# Nanobody design against a bacterial phosphoesterase

The nanobody covers a patch of a bacterial phosphoesterase made of arginine- and proline-rich loops and an adjoining helix. Every structure and binding outcome described here is a computational prediction, not a measurement.

Target sequence: MMRIGVLSDTHNNLPDSIPALFDGVDLILHAGDIESPQLLMRLQKVAPVIAVRGNMDPPFTPDPLPRFRMVPLEGKRVLVTHRVGNPKHPPRLLKERLQQVRPDVVVFGHTHHPCNERIGGILFFNPGTAGNMRDGRSLSVGFLEIDDGDIHGGVVYLDRHERF

Starting nanobody: QVQLQESGGGLVQPGGSLTLSCAASGYNFSLYDVGWFRQAPGKENEGVAAIEDDGDTTTYADSVKGRFTISRDNAKDTVYLRMNSLKPEDTAIYYCASAFDIYRPRNTPSYWGQGTQVTVSS

This is the structural model for those sequences.
């Protein structure tokens, strides 16, 4: 069994409970809107981190984050990208990439709304926002688990007493 | 045959304006991000502005934000860079590029123009 921590939309705020929640995961995926390299360094102390660029991340840096990452994990193909639009009607570039790559999972962010739905045989997974409570939304993270050729997602909500 | 052709460069005084155009052909322009890059004499190539395939998501380098505007017209397979309040530091060869990931153009499929010179002379 492989266990993967998933977060997105931290916006330069990483609640202290998140590193503890991810203790023991094999990998961390960050779906964008990080805004701080120090945040990635804190996550890297827990597990290897794969991250993509969100719309709030700086462009044109010497080592820019990619818009898309394709991550092969235990025979599954996990595509990480920040924006998918409507998963039922994905943007043209994403649609073309989905047809070429045929991922098992698309991990995304941007909307700050958790999503854990299979559409067209693909699991669309959004862990919600890990760092931005501005709209009264609860903070959340996600987990992906790969077990015996199957992949499942789960969303874990942070309460106010765990945020520090 | 894929082709990107820049135009609209030239000599302008500080505070002036120019609009660069880049005409694309030989591929499906609407499926690609498009951006402008520049190289000043003796300097590294740097990103200036980008517009993603959705036509709405734009980004700018800090040095040009508020002065430059990128736009695209998918019906004409053309991207534009409107440059206002030009400074001597904006003097460079400007290249348009089309890429699957415009923020990492050297690491994804990409096409580049030959460049157009912009000179801002006081």
């Amino acid at each position: 069994m492989m266990r993967i921590g998933v977060l997105s939309d931290t916006h330069n705020n990483l609640p202290d409970s998140i590193p503890a929640l991810f203790d023991g995961v094999d990998l961390i995926l960050h779906a964008g809107d990080i805004e701080s390299p120090q945040l990635l360094m804190r996550l890297q102390k827990v597990a290897p981190v794969i991250a993509v660029r969100g719309n709030m991340d700086p462009p044109f840096t010497p080592d820019p984050l990619p818009r898309f990452r394709m991550v092969p994990l235990e025979g599954k193909r996990v595509l990480v990208t920040h924006r998918v639009g409507n998963p039922k009607h994905p943007p043209r570039l994403l649609k073309e990439r989905l047809q070429q790559v045929r991922p098992d999972v698309v991990v995304f962010g941007h909307t700050h709304h958790p999503c854990n739905e299979r559409i067209g045989g693909i699991l669309f997974f959004n862990p919600g926002t890990a760092g931005n409570m501005r709209d009264g939304r609860s903070l959340s993270v996600g987990f992906l688990e790969i077990d015996d050729g199957d992949i499942h997602g789960g969303v874990v909500y942070l309460d106010r007493h765990e945020r520090f | 045959q894929v082709q990107l052709q820049e135009s609209g460069g030239g000599l302008v005084q500080p505070g002036g304006s120019l609009t660069l155009s880049c005409a694309a052909s030989g591929y499906n322009f609407s499926l690609y991000d498009v951006g402008w890059f520049r190289q000043a004499p003796g300097k590294e190539n740097e990103g200036v502005a980008a517009i993603e395939d959705d036509g709405d998501t734009t980004t700018y380098a800090d040095s040009v934000k508020g002065r430059f505007t990128i736009s695209r017209d998918n019906a004409k397979d053309t991207v534009y860079l409107r440059m206002n309040s030009l400074k001597p530091e904006d003097t460079a060869i400007y290249y348009c590029a089309s890429a699957f990931d415009i923020y990492r153009p050297r690491n994804t499929p990409s096409y580049w123009g030959q460049g157009t010179q912009v000179t801002v002379s006081s």

Numbering is sequential along each chain, with no antibody scheme applied. Each step swaps binder residues in the running best, initially the starting nanobody.

Step 1. Glutamate in place of Asp33, with glutamine in place of Phe100, likely makes a poorer binder than the running best. Asp33 forms a salt bridge with target Arg67, and Phe100 rests on target Leu93. The variant has no reliable pose, so the cause is unclear.

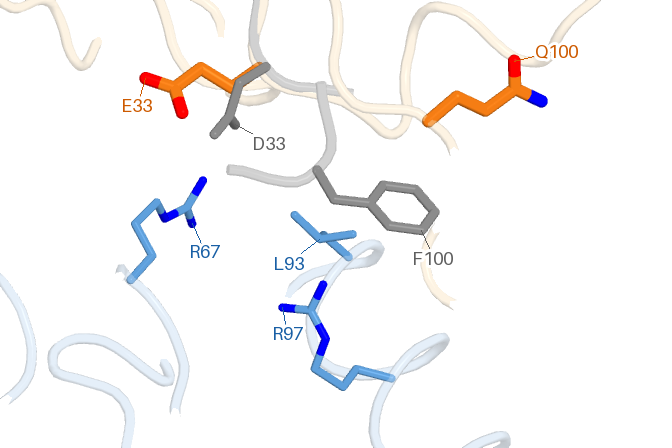
Glu33 and Gln100, overlaid on the earlier pose near target Arg67, Leu93 and Arg97, with old side chains gray, new ones orange and target residues blue. Dashes in these pictures mark polar contacts in a single prediction; the discussion ignores those that don't recur across predictions.

Step 2. With isoleucine in place of Asp53 and tyrosine in place of Phe100, predicted binding decreases. Both original residues touch target Leu93, and Asp53 also hydrogen-bonds to its backbone, which an isoleucine side chain cannot do. That may matter, but the variant's placement is uncertain.

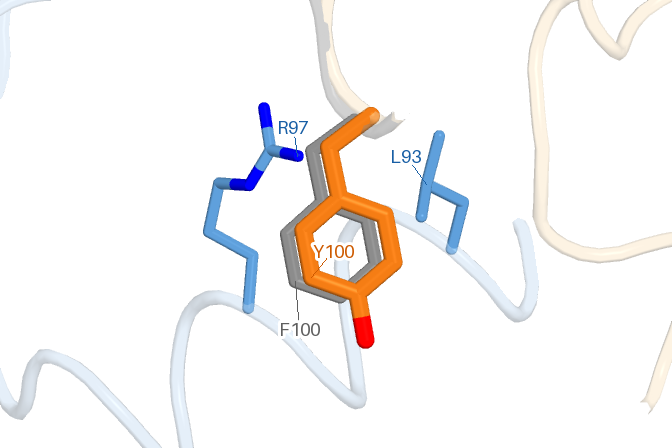
Tyrosine in place of Phe100, beside target Leu93 and Arg97.

Step 3. Serine in place of Asp33 and asparagine in place of Tyr103 are computed to be strongly negative for binding. They remove a charge paired with target Arg67 and a ring lying against target Arg53, Pro59, Phe60 and Arg67. No dependable pose emerges, and either loss could be responsible.

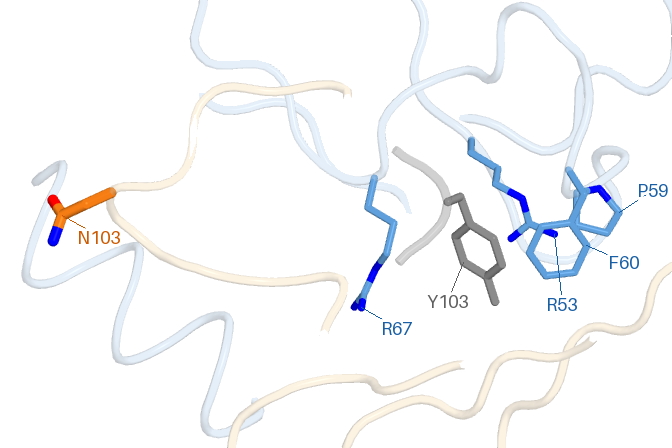
Asparagine in place of Tyr103, overlaid on the earlier pose near target Arg53, Pro59, Phe60 and Arg67.

Step 4. Threonine in place of Ser30 and glutamine in place of Phe100 make the modelled binder stickier. In CDR1, Thr30 leans on target Arg92, replacing a backbone hydrogen bond. In CDR3, Gln100 only grazes target Leu93 and Arg97. These contacts do not explain the gain, but both swaps carry forward.

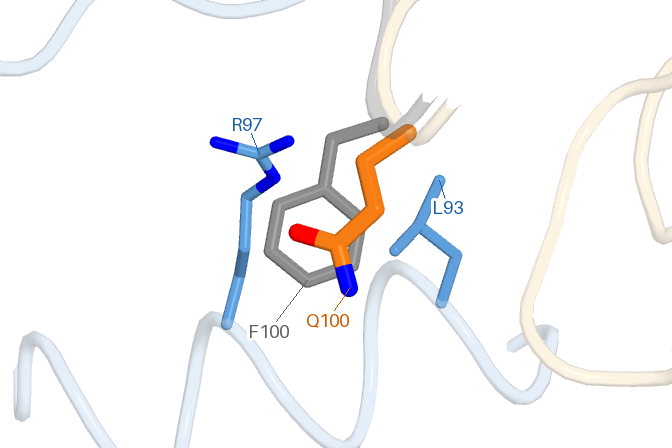
Glutamine in place of Phe100, beside target Leu93 and Arg97.

Step 5. Glutamate in place of Asp33, valine in place of Thr57, alanine in place of Thr59 and glutamate in place of Pro109 are expected to improve binding. Glu33 keeps the bridge to target Arg67. Val57 gives up a hydrogen bond to target Arg83 but sits against it and Asn55. Ala59 still meets target Pro59, while position 109 has no stable contact.

The binder's Asp56 and Asp101 gain bridges to target Arg83 and Arg53, so better charge pairing may contribute. All four swaps stay, including Glu33, which was part of the setback in step 1.

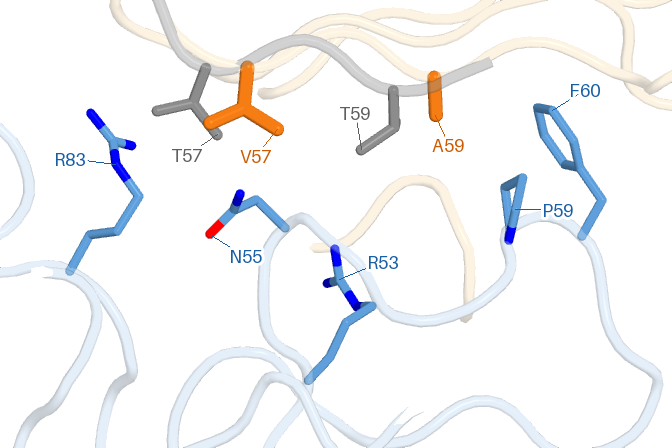
Valine and alanine in place of Thr57 and Thr59, with target Arg53, Asn55, Pro59, Phe60 and Arg83.

Step 6. Tryptophan in place of Arg104 matches the running best in predicted binding. Arginine touches target Pro64 and Pro66 and hydrogen-bonds to the Pro64 backbone, whereas tryptophan meets only Pro66. A new bridge from binder Glu52 to target Arg53 may compensate. Arg104 stays.

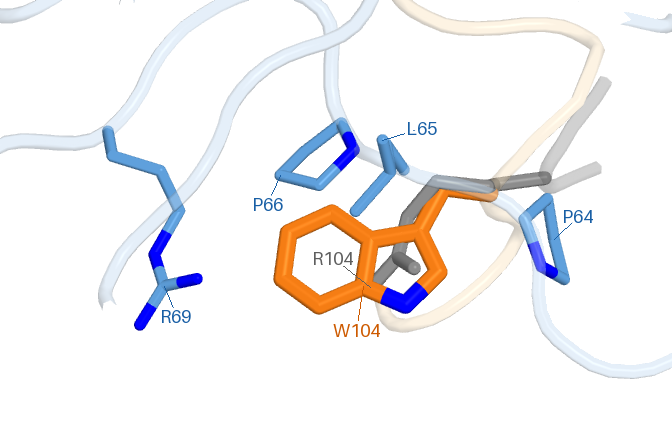
Tryptophan in place of Arg104, beside target Pro64, Leu65 and Pro66.

Step 7. Tryptophan in place of Asn28, with glutamine in place of Asp56, likely gives a poorer binder. Trp28 loses a marginal contact with target Arg92, and neutral Gln56 cannot form a salt bridge with target Arg83. Binder Leu31 also leaves target Arg92 and Glu96, so the cost could lie in either CDR1 or CDR2.

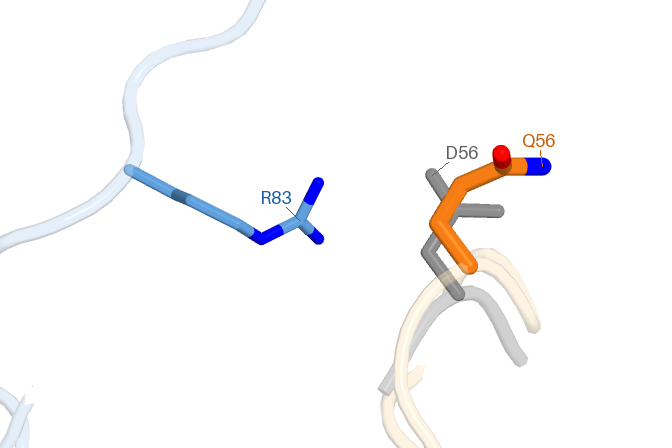
Glutamine in place of Asp56, beside target Arg83.

Step 8. With tyrosine in place of Leu31, predicted binding increases. Both side chains lie against Arg92 and Glu96 on the target helix, but the ring plausibly covers their long side chains better. Binder Asp53 gains a hydrogen bond to the target's Leu93 backbone, and Gln100 now touches Leu93 and bonds to Glu96. Tyr31 carries forward.

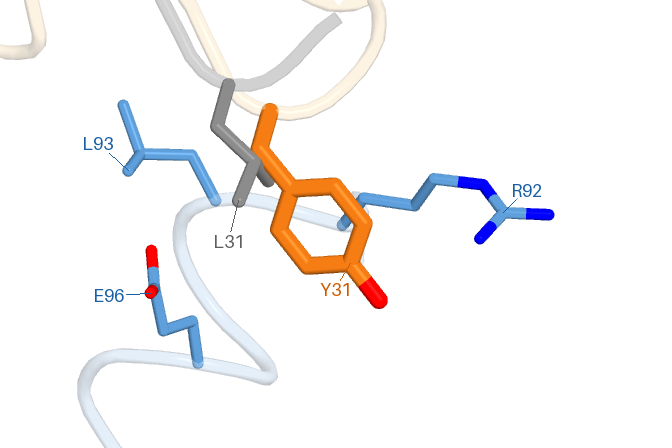
Tyrosine in place of Leu31, beside target Arg92, Leu93 and Glu96.

Step 9. Glutamine in place of Tyr31, asparagine in place of Asp53, phenylalanine in place of Asp54 and asparagine in place of Tyr103 are computed to be strongly negative for binding. Two packing rings go, along with acids that bridge to target Arg67 and Arg83. The variant cannot be placed confidently, and no single swap can be blamed.

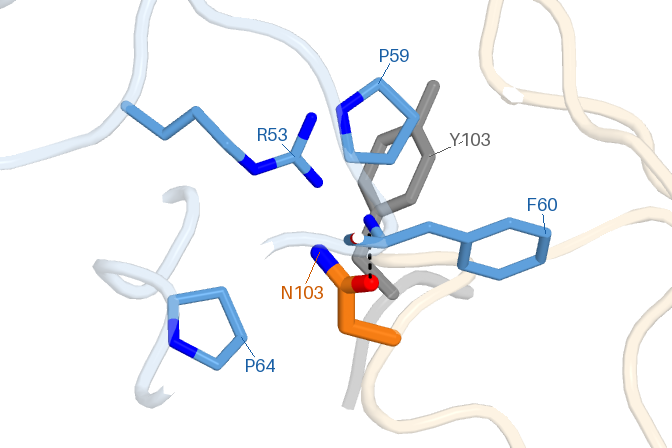
Asparagine in place of Tyr103, with target Arg53, Pro59, Phe60 and Pro64.

Step 10. Tyrosine in place of Asp53 leaves the modelled binder far less sticky. The ring still touches target Leu93 but loses the hydrogen bond to its backbone and the bridge to target Arg67. Neighboring Asp54 also loses its bridge to target Arg83. A small acid here apparently anchors CDR2 in a way that packing cannot replace.

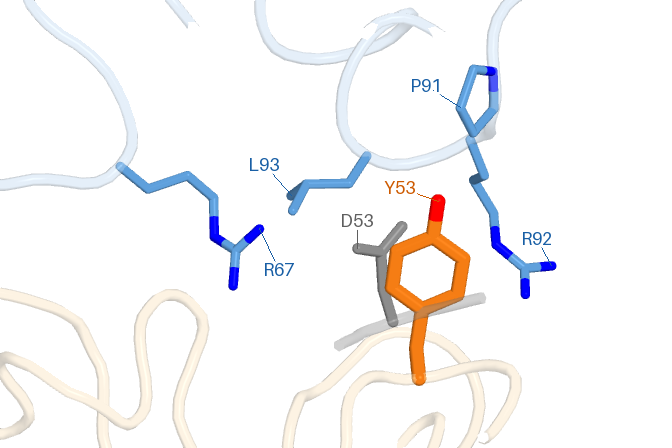
Tyrosine in place of Asp53, among target Arg67, Pro91, Arg92 and Leu93.

Step 11. Alanine in place of Val34 and serine in place of Ala99 are expected to improve binding. Neither position holds a contact with the target, before or after. The effect is presumably indirect: binder Ala50 reaches target Phe60 as Tyr103 leaves it, and Glu52 pairs with target Arg53. Both swaps stay.

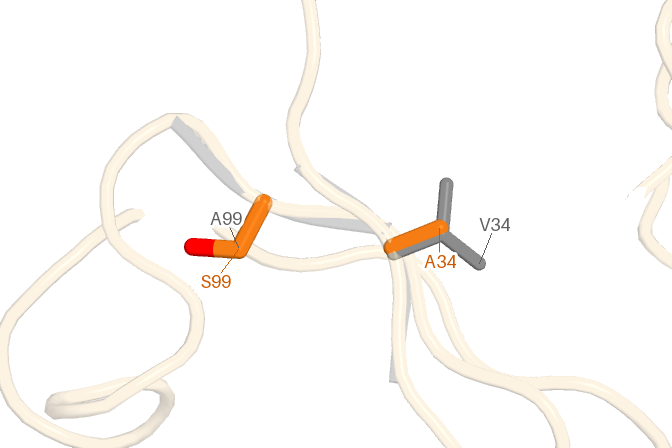
Alanine in place of Val34 and serine in place of Ala99, with no target residue close enough to draw.

Step 12. Glutamate in place of Asp56, with phenylalanine in place of Tyr103, is predicted to outperform the running best. Phe103 adds target Phe60 to its contacts with Arg53, Pro59 and Pro64, and binder Asp54 reaches target Pro91. Yet Glu56 only brushes target Arg83, and binder Glu33 and Glu52 lose bridges to target Arg53. The contacts give no clear explanation, and both swaps carry forward.

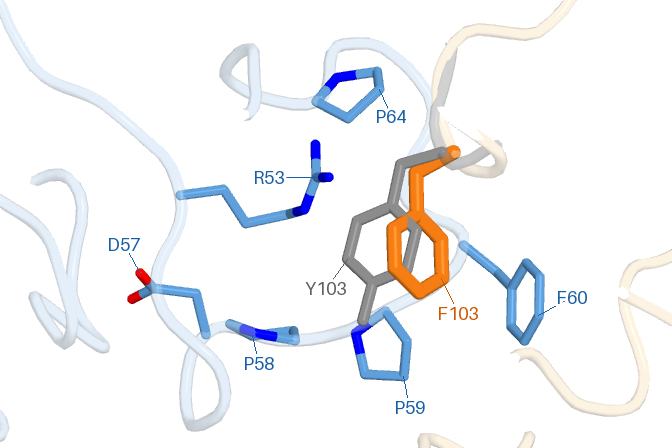
Phenylalanine in place of Tyr103, with target Arg53, Pro59, Phe60 and Pro64.

Step 13. Tryptophan in place of Tyr31, with methionine in place of Phe103, is likely on par with the running best. Trp31 still covers target Arg92 and Glu96, and Met103 keeps the phenylalanine's partners, suggesting that position 103 needs no ring. Neither swap is kept.

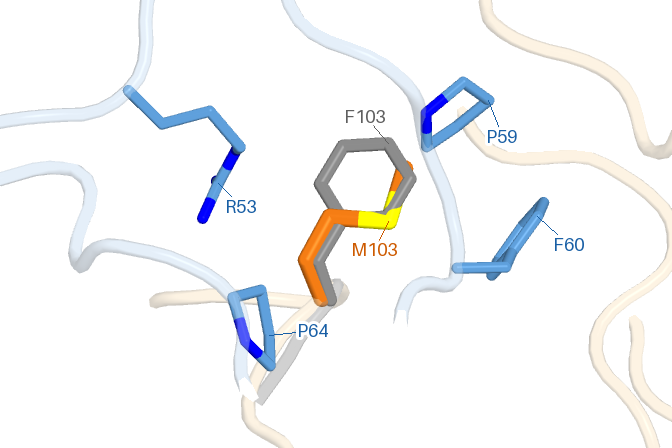
Methionine in place of Phe103, with target Arg53, Pro59, Phe60 and Pro64.

Step 14. With tyrosine in place of Phe103, predicted binding is essentially unchanged. Contact with target Phe60 goes, while binder Glu33 and Glu52 regain their bridges to target Arg53. The hydroxyl seems to matter little, hinting that Glu56 contributed to step 12. Phe103 stays.

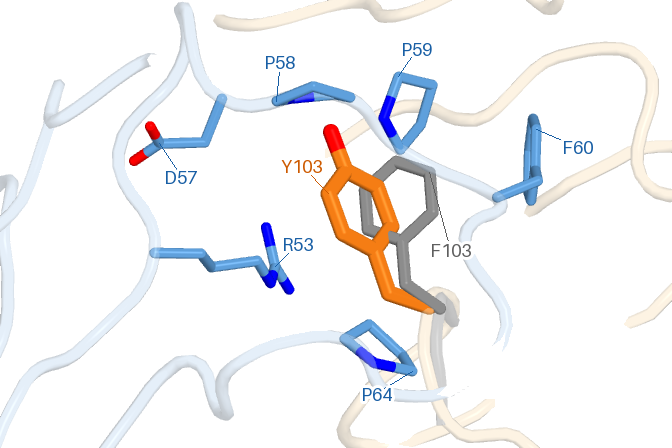
Tyrosine in place of Phe103, with target Arg53, Pro59, Phe60 and Pro64.

Step 15. Methionine in place of Thr30 and serine in place of Asp53 are computed to be strongly negative for binding. Thr30 only skims the target helix, whereas Asp53 bridges to target Arg67 and bonds to the Arg92 and Leu93 backbone. With no trustworthy pose, the cause is uncertain, though step 10 points toward the missing acid.

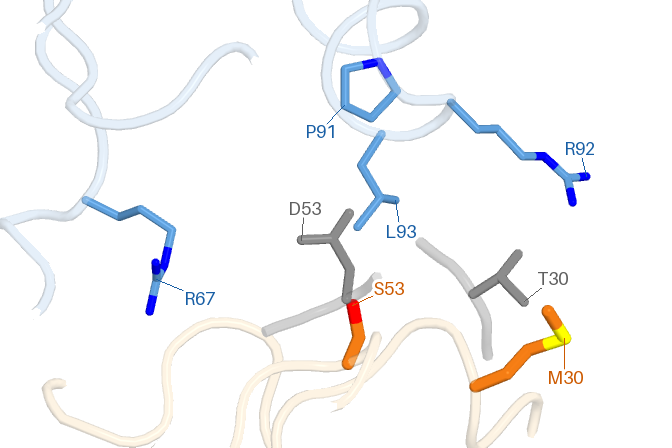
Methionine and serine in place of Thr30 and Asp53, with target Arg67, Pro91, Arg92 and Leu93.

Step 16. Glutamine in place of Phe103 and tyrosine in place of Arg104 make the modelled binder stickier. Gln103 lets go of target Pro64 but stays against Arg53, Pro59 and Phe60, adding a hydrogen bond to the Phe60 backbone. Tyr104 trades a backbone hydrogen bond for packing along target Pro64, Leu65 and Pro66, a nonpolar stretch that plausibly suits a ring. Both are kept, their contributions unseparated.

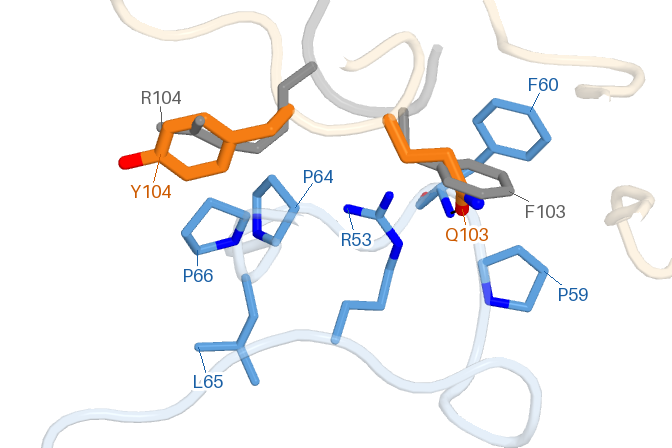
Glutamine and tyrosine in place of Phe103 and Arg104, with target Arg53, Pro59, Phe60, Pro64, Leu65 and Pro66.

The step 16 design is the best overall, with a confidently modelled interface and far better predicted binding than the start.

Final nanobody: QVQLQESGGGLVQPGGSLTLSCAASGYNFTYYEAGWFRQAPGKENEGVAAIEDDGEVTAYADSVKGRFTISRDNAKDTVYLRMNSLKPEDTAIYYCASSQDIQYPRNTESYWGQGTQVTVSS

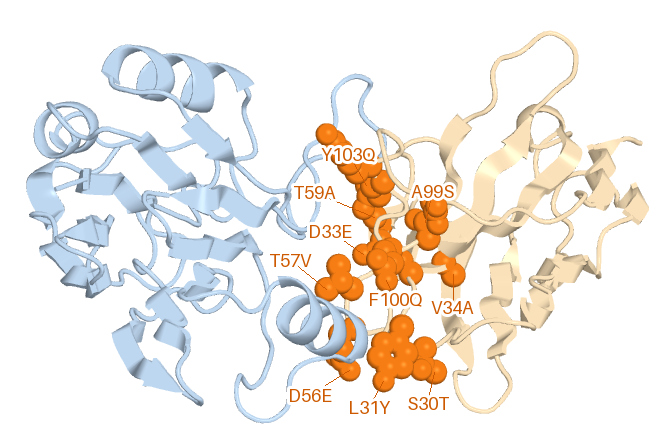
The final complex, with the target pale blue, the binder pale orange and side chains that differ from the start as orange spheres.

The predictions favor acids facing the target's loop arginines: binder Glu33, Glu52 and Asp53 at Arg67, Glu52 and Asp54 at Arg83, and Asp101 at Arg53. Against the target helix they favor an aromatic at binder position 31, with Thr30 and Gln100 supplying hydrogen bonds. The target's proline-rich loop suits a fairly long side chain at binder position 103, whether glutamine, methionine, phenylalanine or tyrosine, and the best design pairs Gln103 with Tyr104.

The clearest thing to avoid is replacing Asp53, since every variant without it is predicted to bind worse. Asparagine at 103 also looks risky, perhaps because it is too short, although it appears only alongside other swaps.